The target was the phage head closure protein from Listeria.

Target sequence: MEIGQLDTRITFNKKVQRKDDNGELKKVLAPTFSCWAEVRRATAKEFKEAEGRSTKITFAVRQQQQKKIETDMVITFEGGNFEVVETLPDYRKKELFLIKGELVEW

Starting minibinder sequence: SLEARLARRYRRQLRRLGPDRFGRIVMRVFRRLFARVRPGSPAHRLVVRARNAAYDVYDEYENGLAAEKAEIGPEAFARKHHQ

Structure prediction before any mutation:
């Protein structure tokens, strides 16, 4: 998406402890907030380093969301959960903030 | 302000259309508007302001539903919203 549109909703979650049906403490995802994002797949370099198999997605969000984002959060996108691995400014589009997420099971 | 007037209109449209249809219309409208404006121009800045107001209204709506569900519980929320 090169026209300045963030066309996808993503949800940021915190990890919280709750008891499961067996009474055992378990970490689960508690939704914190949702926002508009652009989903960017791996760059050509990242694709080569993953040998053509990538479980990583880069999300671009509006810069104003940066203050709500913590590195221990998990992003939910289209039924998948992505642990935040890295955050950085988008030098090409200074209005954006980038989050690299890695697919995890929850 | 322009953002305030747009936000009032966007809230009405969102409630009338629902989040899915409102979101699709917003995406289509702004895709067309961005295609016709030069990056860095005053028109581009105006389109950005209008788009951001729509994003803010959508965020307000969805995050407000999530906050309500957390406050009243999922069963009460489902009954209130016919889910």

All structures, and the effects attributed to each sequence change, were computed rather than measured.

## Mutant 1: Tyr58→Phe and Asp59→Asn

The binder mutations Tyr58→Phe and Asp59→Asn, both in helix 3, were together predicted to hurt binding severely relative to the parent (the best design so far, here the starting sequence). Tyr58 had rested against target Arg9 and Trp36, while Asp59 had formed salt bridges with target Arg9 and Arg62. The mutant could not be placed reliably on the target. Losing a negative charge between two arginines was a plausible cause, but its effect could not be separated from that of losing the tyrosine hydroxyl.

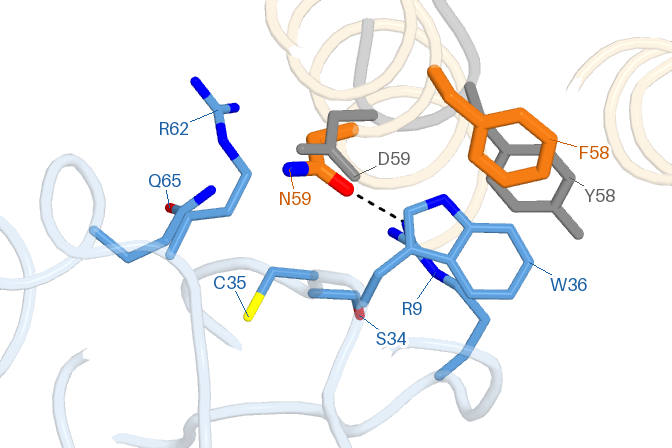
Tyr58→Phe and Asp59→Asn near target Arg9, Trp36 and Arg62, with old side chains in gray, new ones in orange and target residues in blue. Here and below, any dashes link polar atoms that lie close in one sampled model; the text follows the consensus of the predictions, so the two can differ.

## Mutant 2: Asn52→Trp

With Asn52→Trp in helix 3, predicted binding remained about level with that of the parent, which was retained. The asparagine had only grazed target Arg62, whereas the tryptophan lay against target Ile3, Leu6 and Arg62. However, binder Phe34 lost its contact with target Ile3, and binder Asp59 its salt bridge to target Arg62. These losses may have offset the added packing.

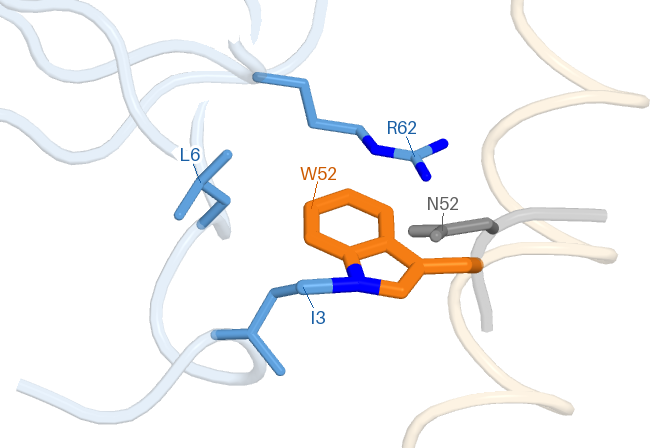
Asn52→Trp beside target Ile3, Leu6 and Arg62.

## Mutant 3: Phe30→Glu

When Phe30→Glu was compared with the parent, the predicted advantage in binding lay heavily with the parent. This helix 2 phenylalanine had made no consistent contact with the target, yet the mutant lacked a well-defined bound position. No lost contact of residue 30 explained this, although replacing a hydrophobic ring with a charge might have disturbed the binder's own packing.

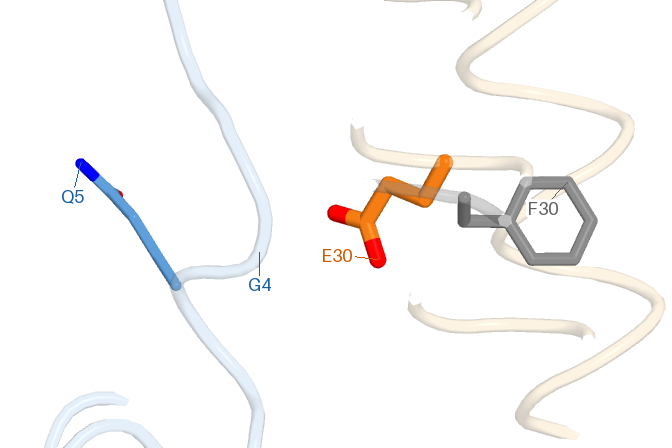
Phe30→Glu near target Gly4 and Gln5.

## Mutant 4: Phe30→Thr

Predicted affinity for the Phe30→Thr mutant stayed about the same, and the mutation was not kept. The threonine brushed target Gln5, while binder Phe34, one turn along helix 2, lost its packing against target Ile3. Position 30 thus appeared not to require an aromatic ring, suggesting that the difficulty with glutamate lay in what it introduced, perhaps its charge.

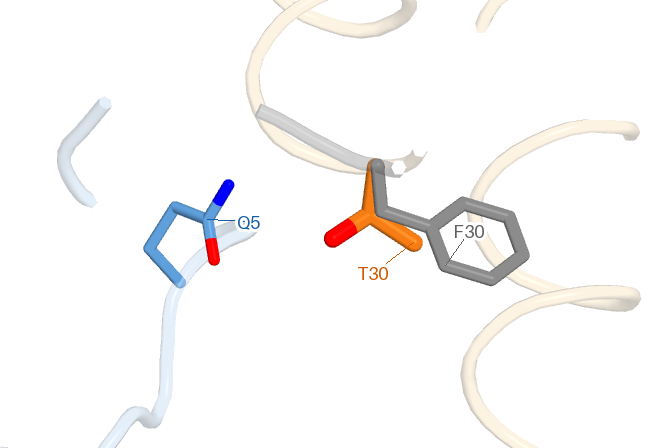
Phe30→Thr beside target Gln5.

## Mutant 5: Tyr58→Pro

The Tyr58→Pro mutant was predicted to engage the target far less strongly than the parent did. The tyrosine ring had packed against target Arg9 and Trp36, and with proline no convincing complex emerged. Proline offers no comparable flat surface and cannot donate a backbone hydrogen bond, so it may also have distorted helix 3, which carried most of the binder's contacts.

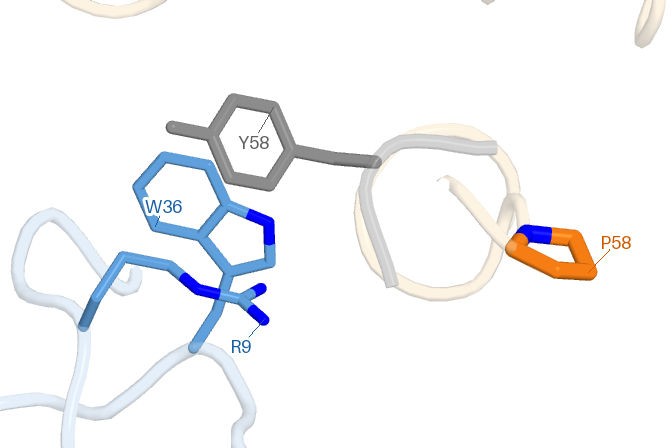
Tyr58→Pro, superimposed on the parent's pose, with target Arg9 and Trp36.

## Mutant 6: Asp59→His

The next mutation, Asp59→His, was predicted to impair binding greatly. The parent's aspartate had paired with target Arg9 and Arg62, whereas the mutant's placement was uncertain. Histidine is bulkier and mostly uncharged at neutral pH, making it a poor substitute between two positive side chains. Because binder Tyr58 was intact, a change at position 59 alone was evidently enough for a large loss.

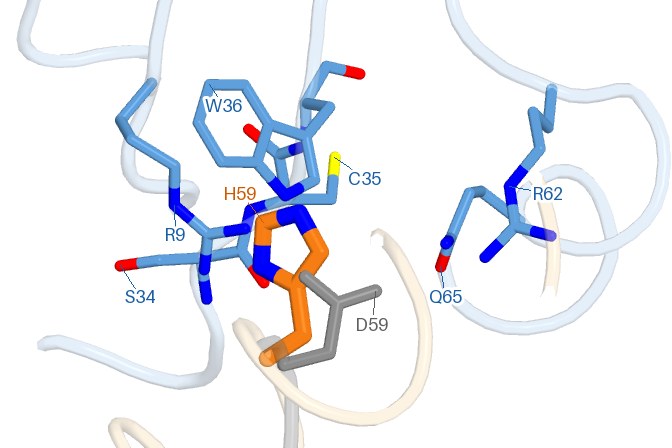
Asp59→His, laid onto the parent's pose, among target Arg9, Trp36 and Arg62.

## Mutant 7: Asp59→Met

With Asp59→Met, predicted binding deteriorated sharply relative to the parent, and no dependable bound arrangement was found. Methionine is flexible and can lie along the aliphatic part of an arginine, but it cannot reproduce the aspartate's salt bridges to target Arg9 and Arg62. Hydrophobic surface apparently did not compensate for charge at this site.

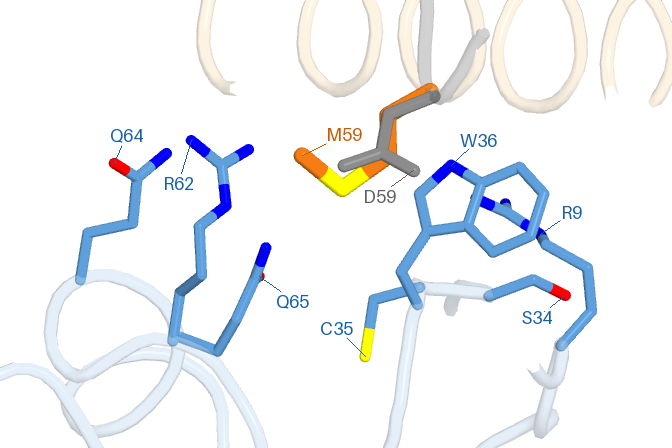
Asp59→Met, overlaid on the parent's pose, near target Arg9, Trp36, Arg62 and Gln64.

## Mutant 8: Asp59→Gln

Between Asp59→Gln and the parent, computed binding favored the parent by a wide margin. The carboxylate that had bridged target Arg9 and Arg62 became a longer, neutral amide, and the binder's position on the target was left unresolved. Since glutamine can still accept hydrogen bonds from arginine, polarity alone seemed insufficient without the charge or short reach of aspartate.

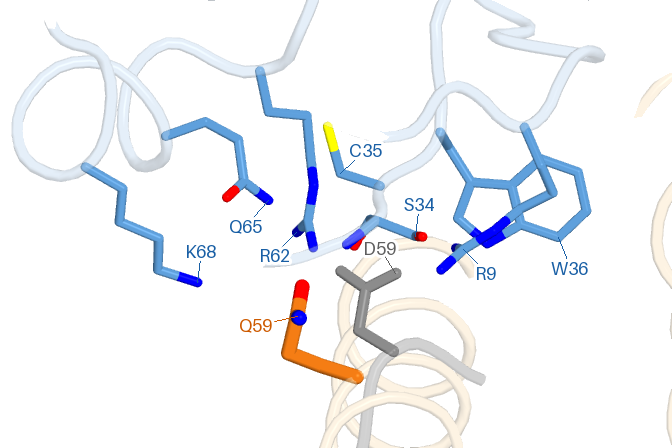
Asp59→Gln, placed in the parent's pose, with target Arg9, Arg62, Gln65 and Lys68.

## Mutant 9: Met27→Phe and Asn63→Gln

Predicted affinity for the mutant carrying Met27→Phe and Asn63→Gln went down. In the parent, Met27 of helix 2 had lain against target Asp7 and Trp36, and Asn63 of helix 3 had hydrogen-bonded to the backbone of target Ser34. The mutant complex was too uncertain for new contacts to be assigned. A rigid ring might have crowded the first site, or a longer amide overshot the second, but neither mutation was tested alone.

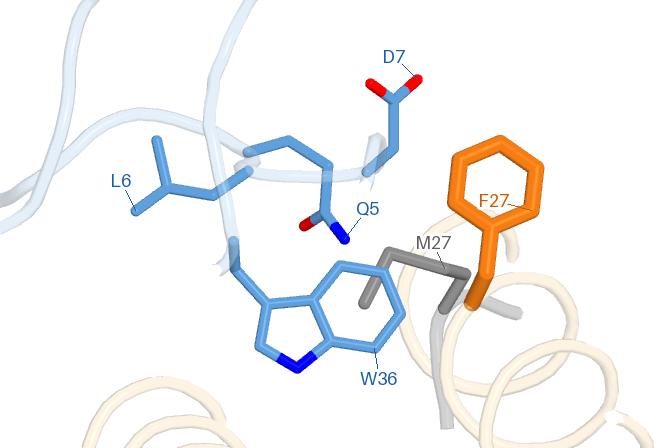
Met27→Phe near target Gln5, Leu6, Asp7 and Trp36.

## Mutant 10: Phe34→Leu and Tyr55→Glu

Taken together, Phe34→Leu and Tyr55→Glu were expected to hurt binding. Phe34 in helix 2 had contacted target Ile3, while Tyr55 in helix 3 had nestled against target Leu6, Trp36 and Arg62 and hydrogen-bonded to the Leu6 backbone. The mutant adopted no clear binding mode. A carboxylate would probably suit the nonpolar leucine and tryptophan surface poorly, although the smaller side chain at binder position 34 could also have contributed.

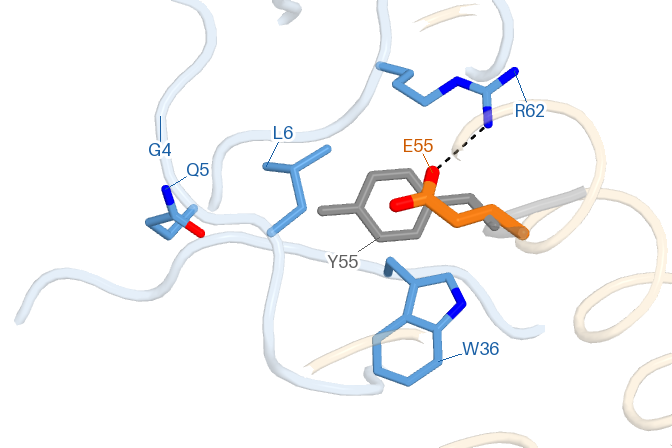
Tyr55→Glu with target Gly4, Gln5, Leu6, Trp36 and Arg62.

## Mutant 11: Arg31→Thr and Tyr55→Glu

With Arg31→Thr and Tyr55→Glu, modelled binding fell far below that of the parent. Arg31 in helix 2 had made only glancing contact with target Gln5, whereas Tyr55 had engaged target Leu6, Trp36 and Arg62. Again, no trustworthy complex was obtained. The glutamate shared with the previous mutant was a reasonable suspect, but its part in either loss was not isolated.

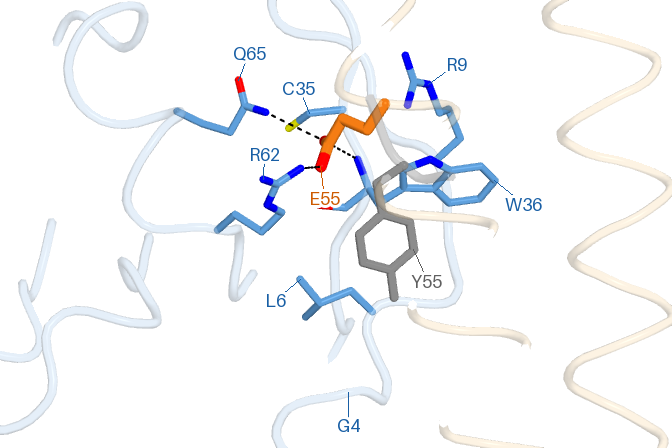
Tyr55→Glu among target Leu6, Arg9, Trp36 and Arg62.

## Mutant 12: Phe30→His

When Phe30→His was set against the parent, the predicted advantage in binding went to the mutant, which became the new parent. Neither side chain made persistent contact with the target, and binder Asn63 lost its hydrogen bond to the backbone of target Ser34, so the contacts did not explain the gain. An indirect effect on helix 2 was possible, with a polar, largely neutral ring suiting the position better than phenylalanine, threonine or charged glutamate.

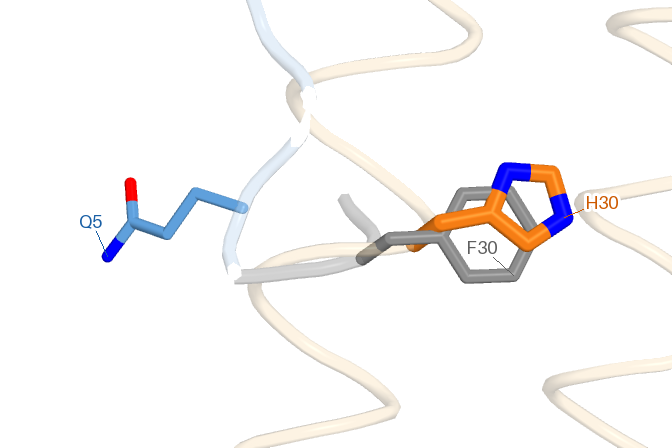
Phe30→His beside target Gln5.

## Mutant 13: Met27→Asn

In the comparison of Met27→Asn with the parent, now carrying His30, predicted binding strongly favored the parent. Methionine had packed against target Asp7 and Trp36, but the asparagine mutant could not be positioned with confidence. A short polar amide probably covered the tryptophan poorly, and the low helix propensity of asparagine may have added to the cost.

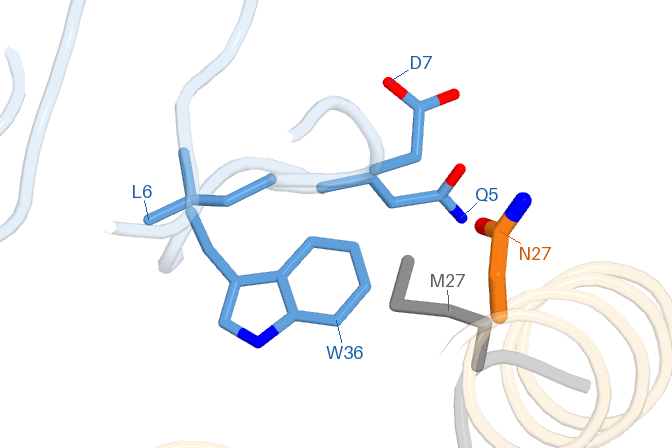
Met27→Asn near target Gln5, Leu6, Asp7 and Trp36.

## Mutant 14: Asn52→Gln

Predicted affinity for the Asn52→Gln mutant dropped steeply. The asparagine had only skimmed target Arg62, yet one extra methylene group left the complex poorly defined. The contacts offered no explanation. Size alone was also an unlikely cause, because the much larger tryptophan had been tolerated here, albeit in the earlier parent.

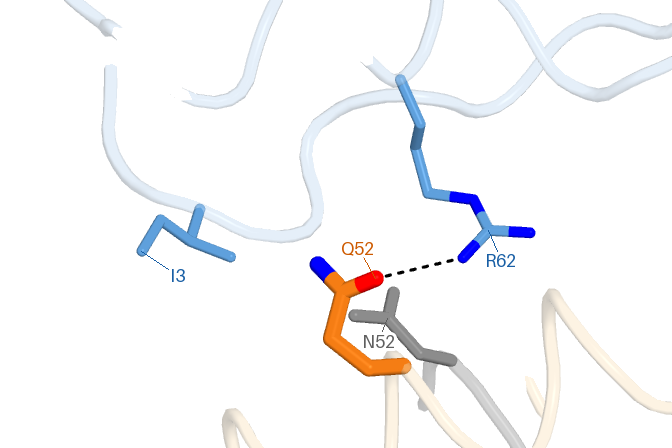
Asn52→Gln with target Ile3 and Arg62.

## Mutant 15: Met27→Val and Tyr61→His

The mutant combining Met27→Val and Tyr61→His was predicted to engage the target far more strongly than the parent did, and both mutations were carried forward. Valine preserved the packing of methionine against target Asp7 and Trp36. Position 61 in helix 3 had no stable target contact before or after, and binder Glu62 lost its salt bridge to target Arg9.

A compact hydrophobic residue may have fitted position 27 best, consistent with the poorer phenylalanine and asparagine mutants. The contacts did not account for so large a gain, however, and it could not be assigned to either mutation alone.

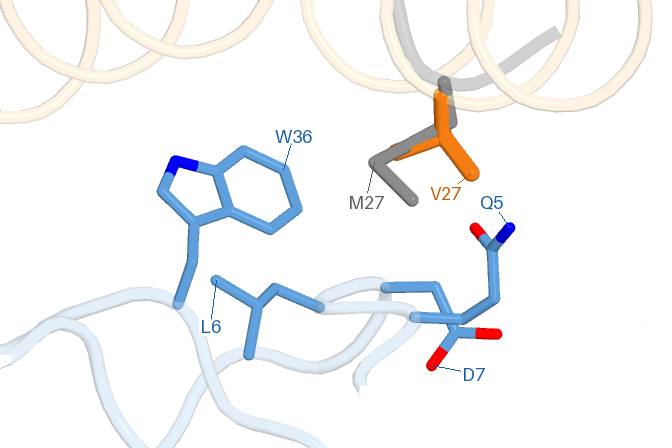
Met27→Val beside target Gln5, Leu6, Asp7 and Trp36.

## Mutant 16: Asp59→Leu

Introduced into this new parent, Asp59→Leu was predicted to weaken binding severely. The aspartate had still bridged target Arg9 and Arg62, and without it the binder found no well-supported placement. Leucine branches at the same carbon as aspartate but is nonpolar. Together with the histidine, methionine and glutamine mutants, it pointed to negative charge as the likely requirement.

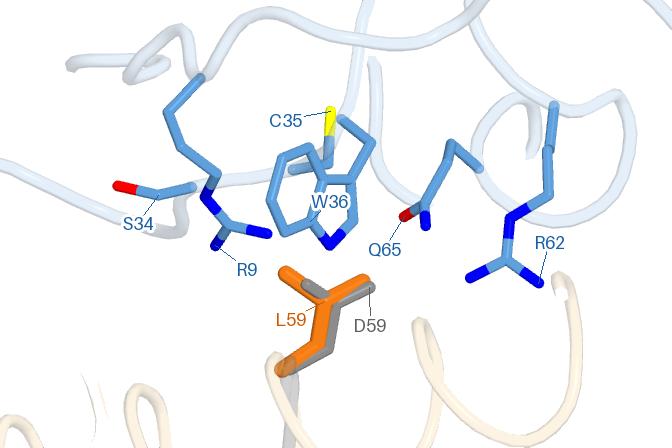
Asp59→Leu, superimposed on the parent's pose, among target Arg9, Trp36 and Arg62.

## Mutant 17: Ala66→Ile

With Ala66→Ile, predicted binding improved relative to the parent, and the mutation was kept. The helix 3 alanine had made no lasting target contact, whereas isoleucine reached Pro31, Thr32 and Phe33 on a target strand. Binder Glu62 also regained its salt bridge to target Arg9 and hydrogen-bonded to target Ser34, while binder Asn63 packed against target Phe33. The larger hydrophobic side chain probably extended the interface and steadied this stretch of helix against the strand.

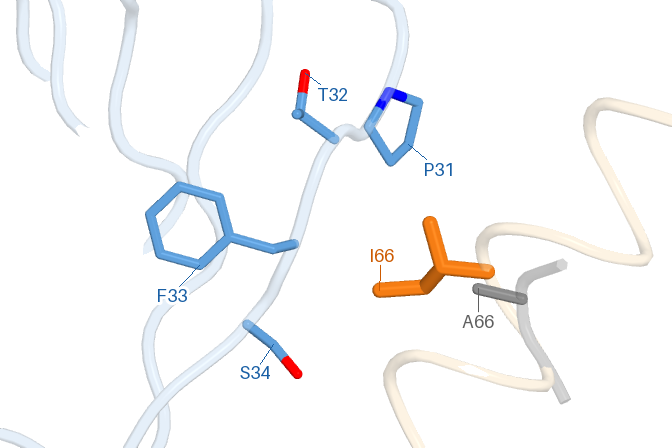
Ala66→Ile with target Pro31, Thr32, Phe33 and Ser34.

## Mutant 18: Tyr55→Ile

Between Tyr55→Ile and the parent, the advantage in computed binding went to the parent. Tyrosine had packed against target Leu6 and Trp36 and hydrogen-bonded to the Leu6 backbone. Isoleucine contacted target Trp36 and Arg62 but lost both links to Leu6. The hydrogen bond from binder Asp56 to target Gln64 also disappeared, as did the salt bridges from binder Asp59 and Glu62 to target Arg62 and Arg9, respectively. Branching close to the backbone may have shifted how helix 3 sat on the target.

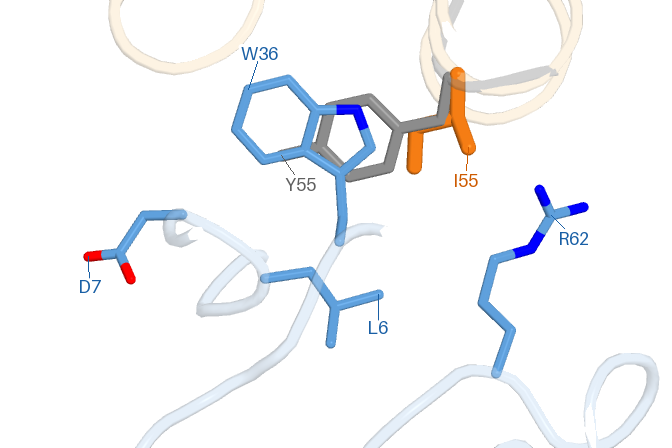
Tyr55→Ile near target Leu6, Asp7, Trp36 and Arg62.

## Mutant 19: Tyr55→Leu

Predicted affinity for the Tyr55→Leu mutant was essentially unchanged, and the parent was retained. Leucine gave up the tyrosine's hydrogen bond to target Leu6, but it packed against target Leu6, Trp36 and Arg62 and made a backbone hydrogen bond to Trp36. The aromatic ring and hydroxyl therefore seemed replaceable. The contrast with isoleucine suggested that shape, including the ability to reach target Leu6, mattered alongside hydrophobicity.

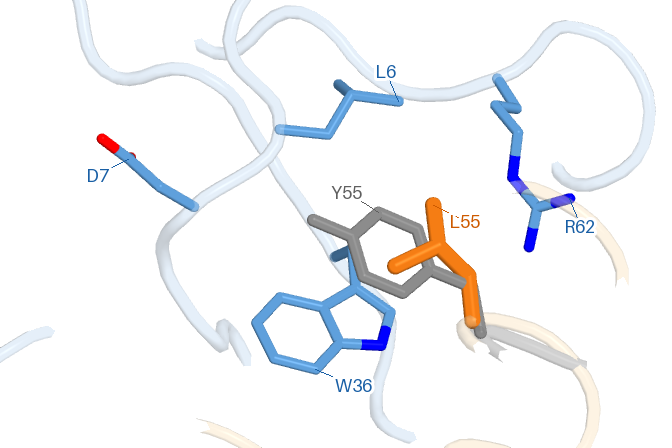
Tyr55→Leu near target Leu6, Asp7, Trp36 and Arg62.

## The final design and the target's preferences

The best design was mutant 17, which carried Met27→Val, Phe30→His, Tyr61→His and Ala66→Ile. It was predicted to bind far better than the starting design, and its interface was modelled with confidence.

Final sequence: SLEARLARRYRRQLRRLGPDRFGRIVVRVHRRLFARVRPGSPAHRLVVRARNAAYDVYDEHENGLIAEKAEIGPEAFARKHHQ

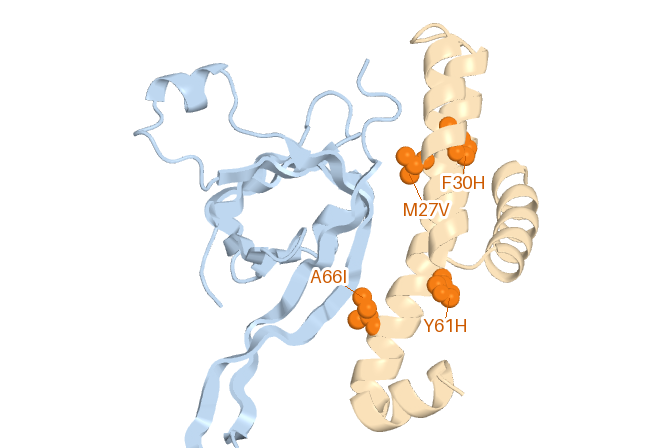
The whole final complex, with the target in pale blue, the binder in pale orange and the side chains that differ from the start as orange spheres.

The predictions favored a binder whose helix 3 presented acidic residues to the target's arginines. The clearest preference was for Asp59, which bridged target Arg9 and Arg62 and tolerated none of the replacements tried. On either side, binder Asp56 paired with target Arg62 and binder Glu62 with target Arg9, although neither was mutated. Binder Arg31 added a salt bridge to target Asp7 in the final model, and binder Asn52 and Asn63 hydrogen-bonded to target Arg62 and Ser34, respectively.

Around target Trp36, the favored binder side chains were tyrosine or leucine at position 55, tyrosine at 58 and a modestly sized hydrophobic residue at 27, where valine was assessed only together with His61. Binder Phe34 covered target Ile3 and Gly4, and isoleucine at 66 extended the packing to the target strand around Phe33. Histidine was preferred at binder position 30 without an evident contact to explain it. The predictions argued against removing the charge at 59 and against proline at 58, isoleucine at 55, glutamine at 52, glutamate at 30 and asparagine at 27. Glutamate at 55 and the pairing of Phe27 with Gln63 were also disfavored, though only on the evidence of double mutants.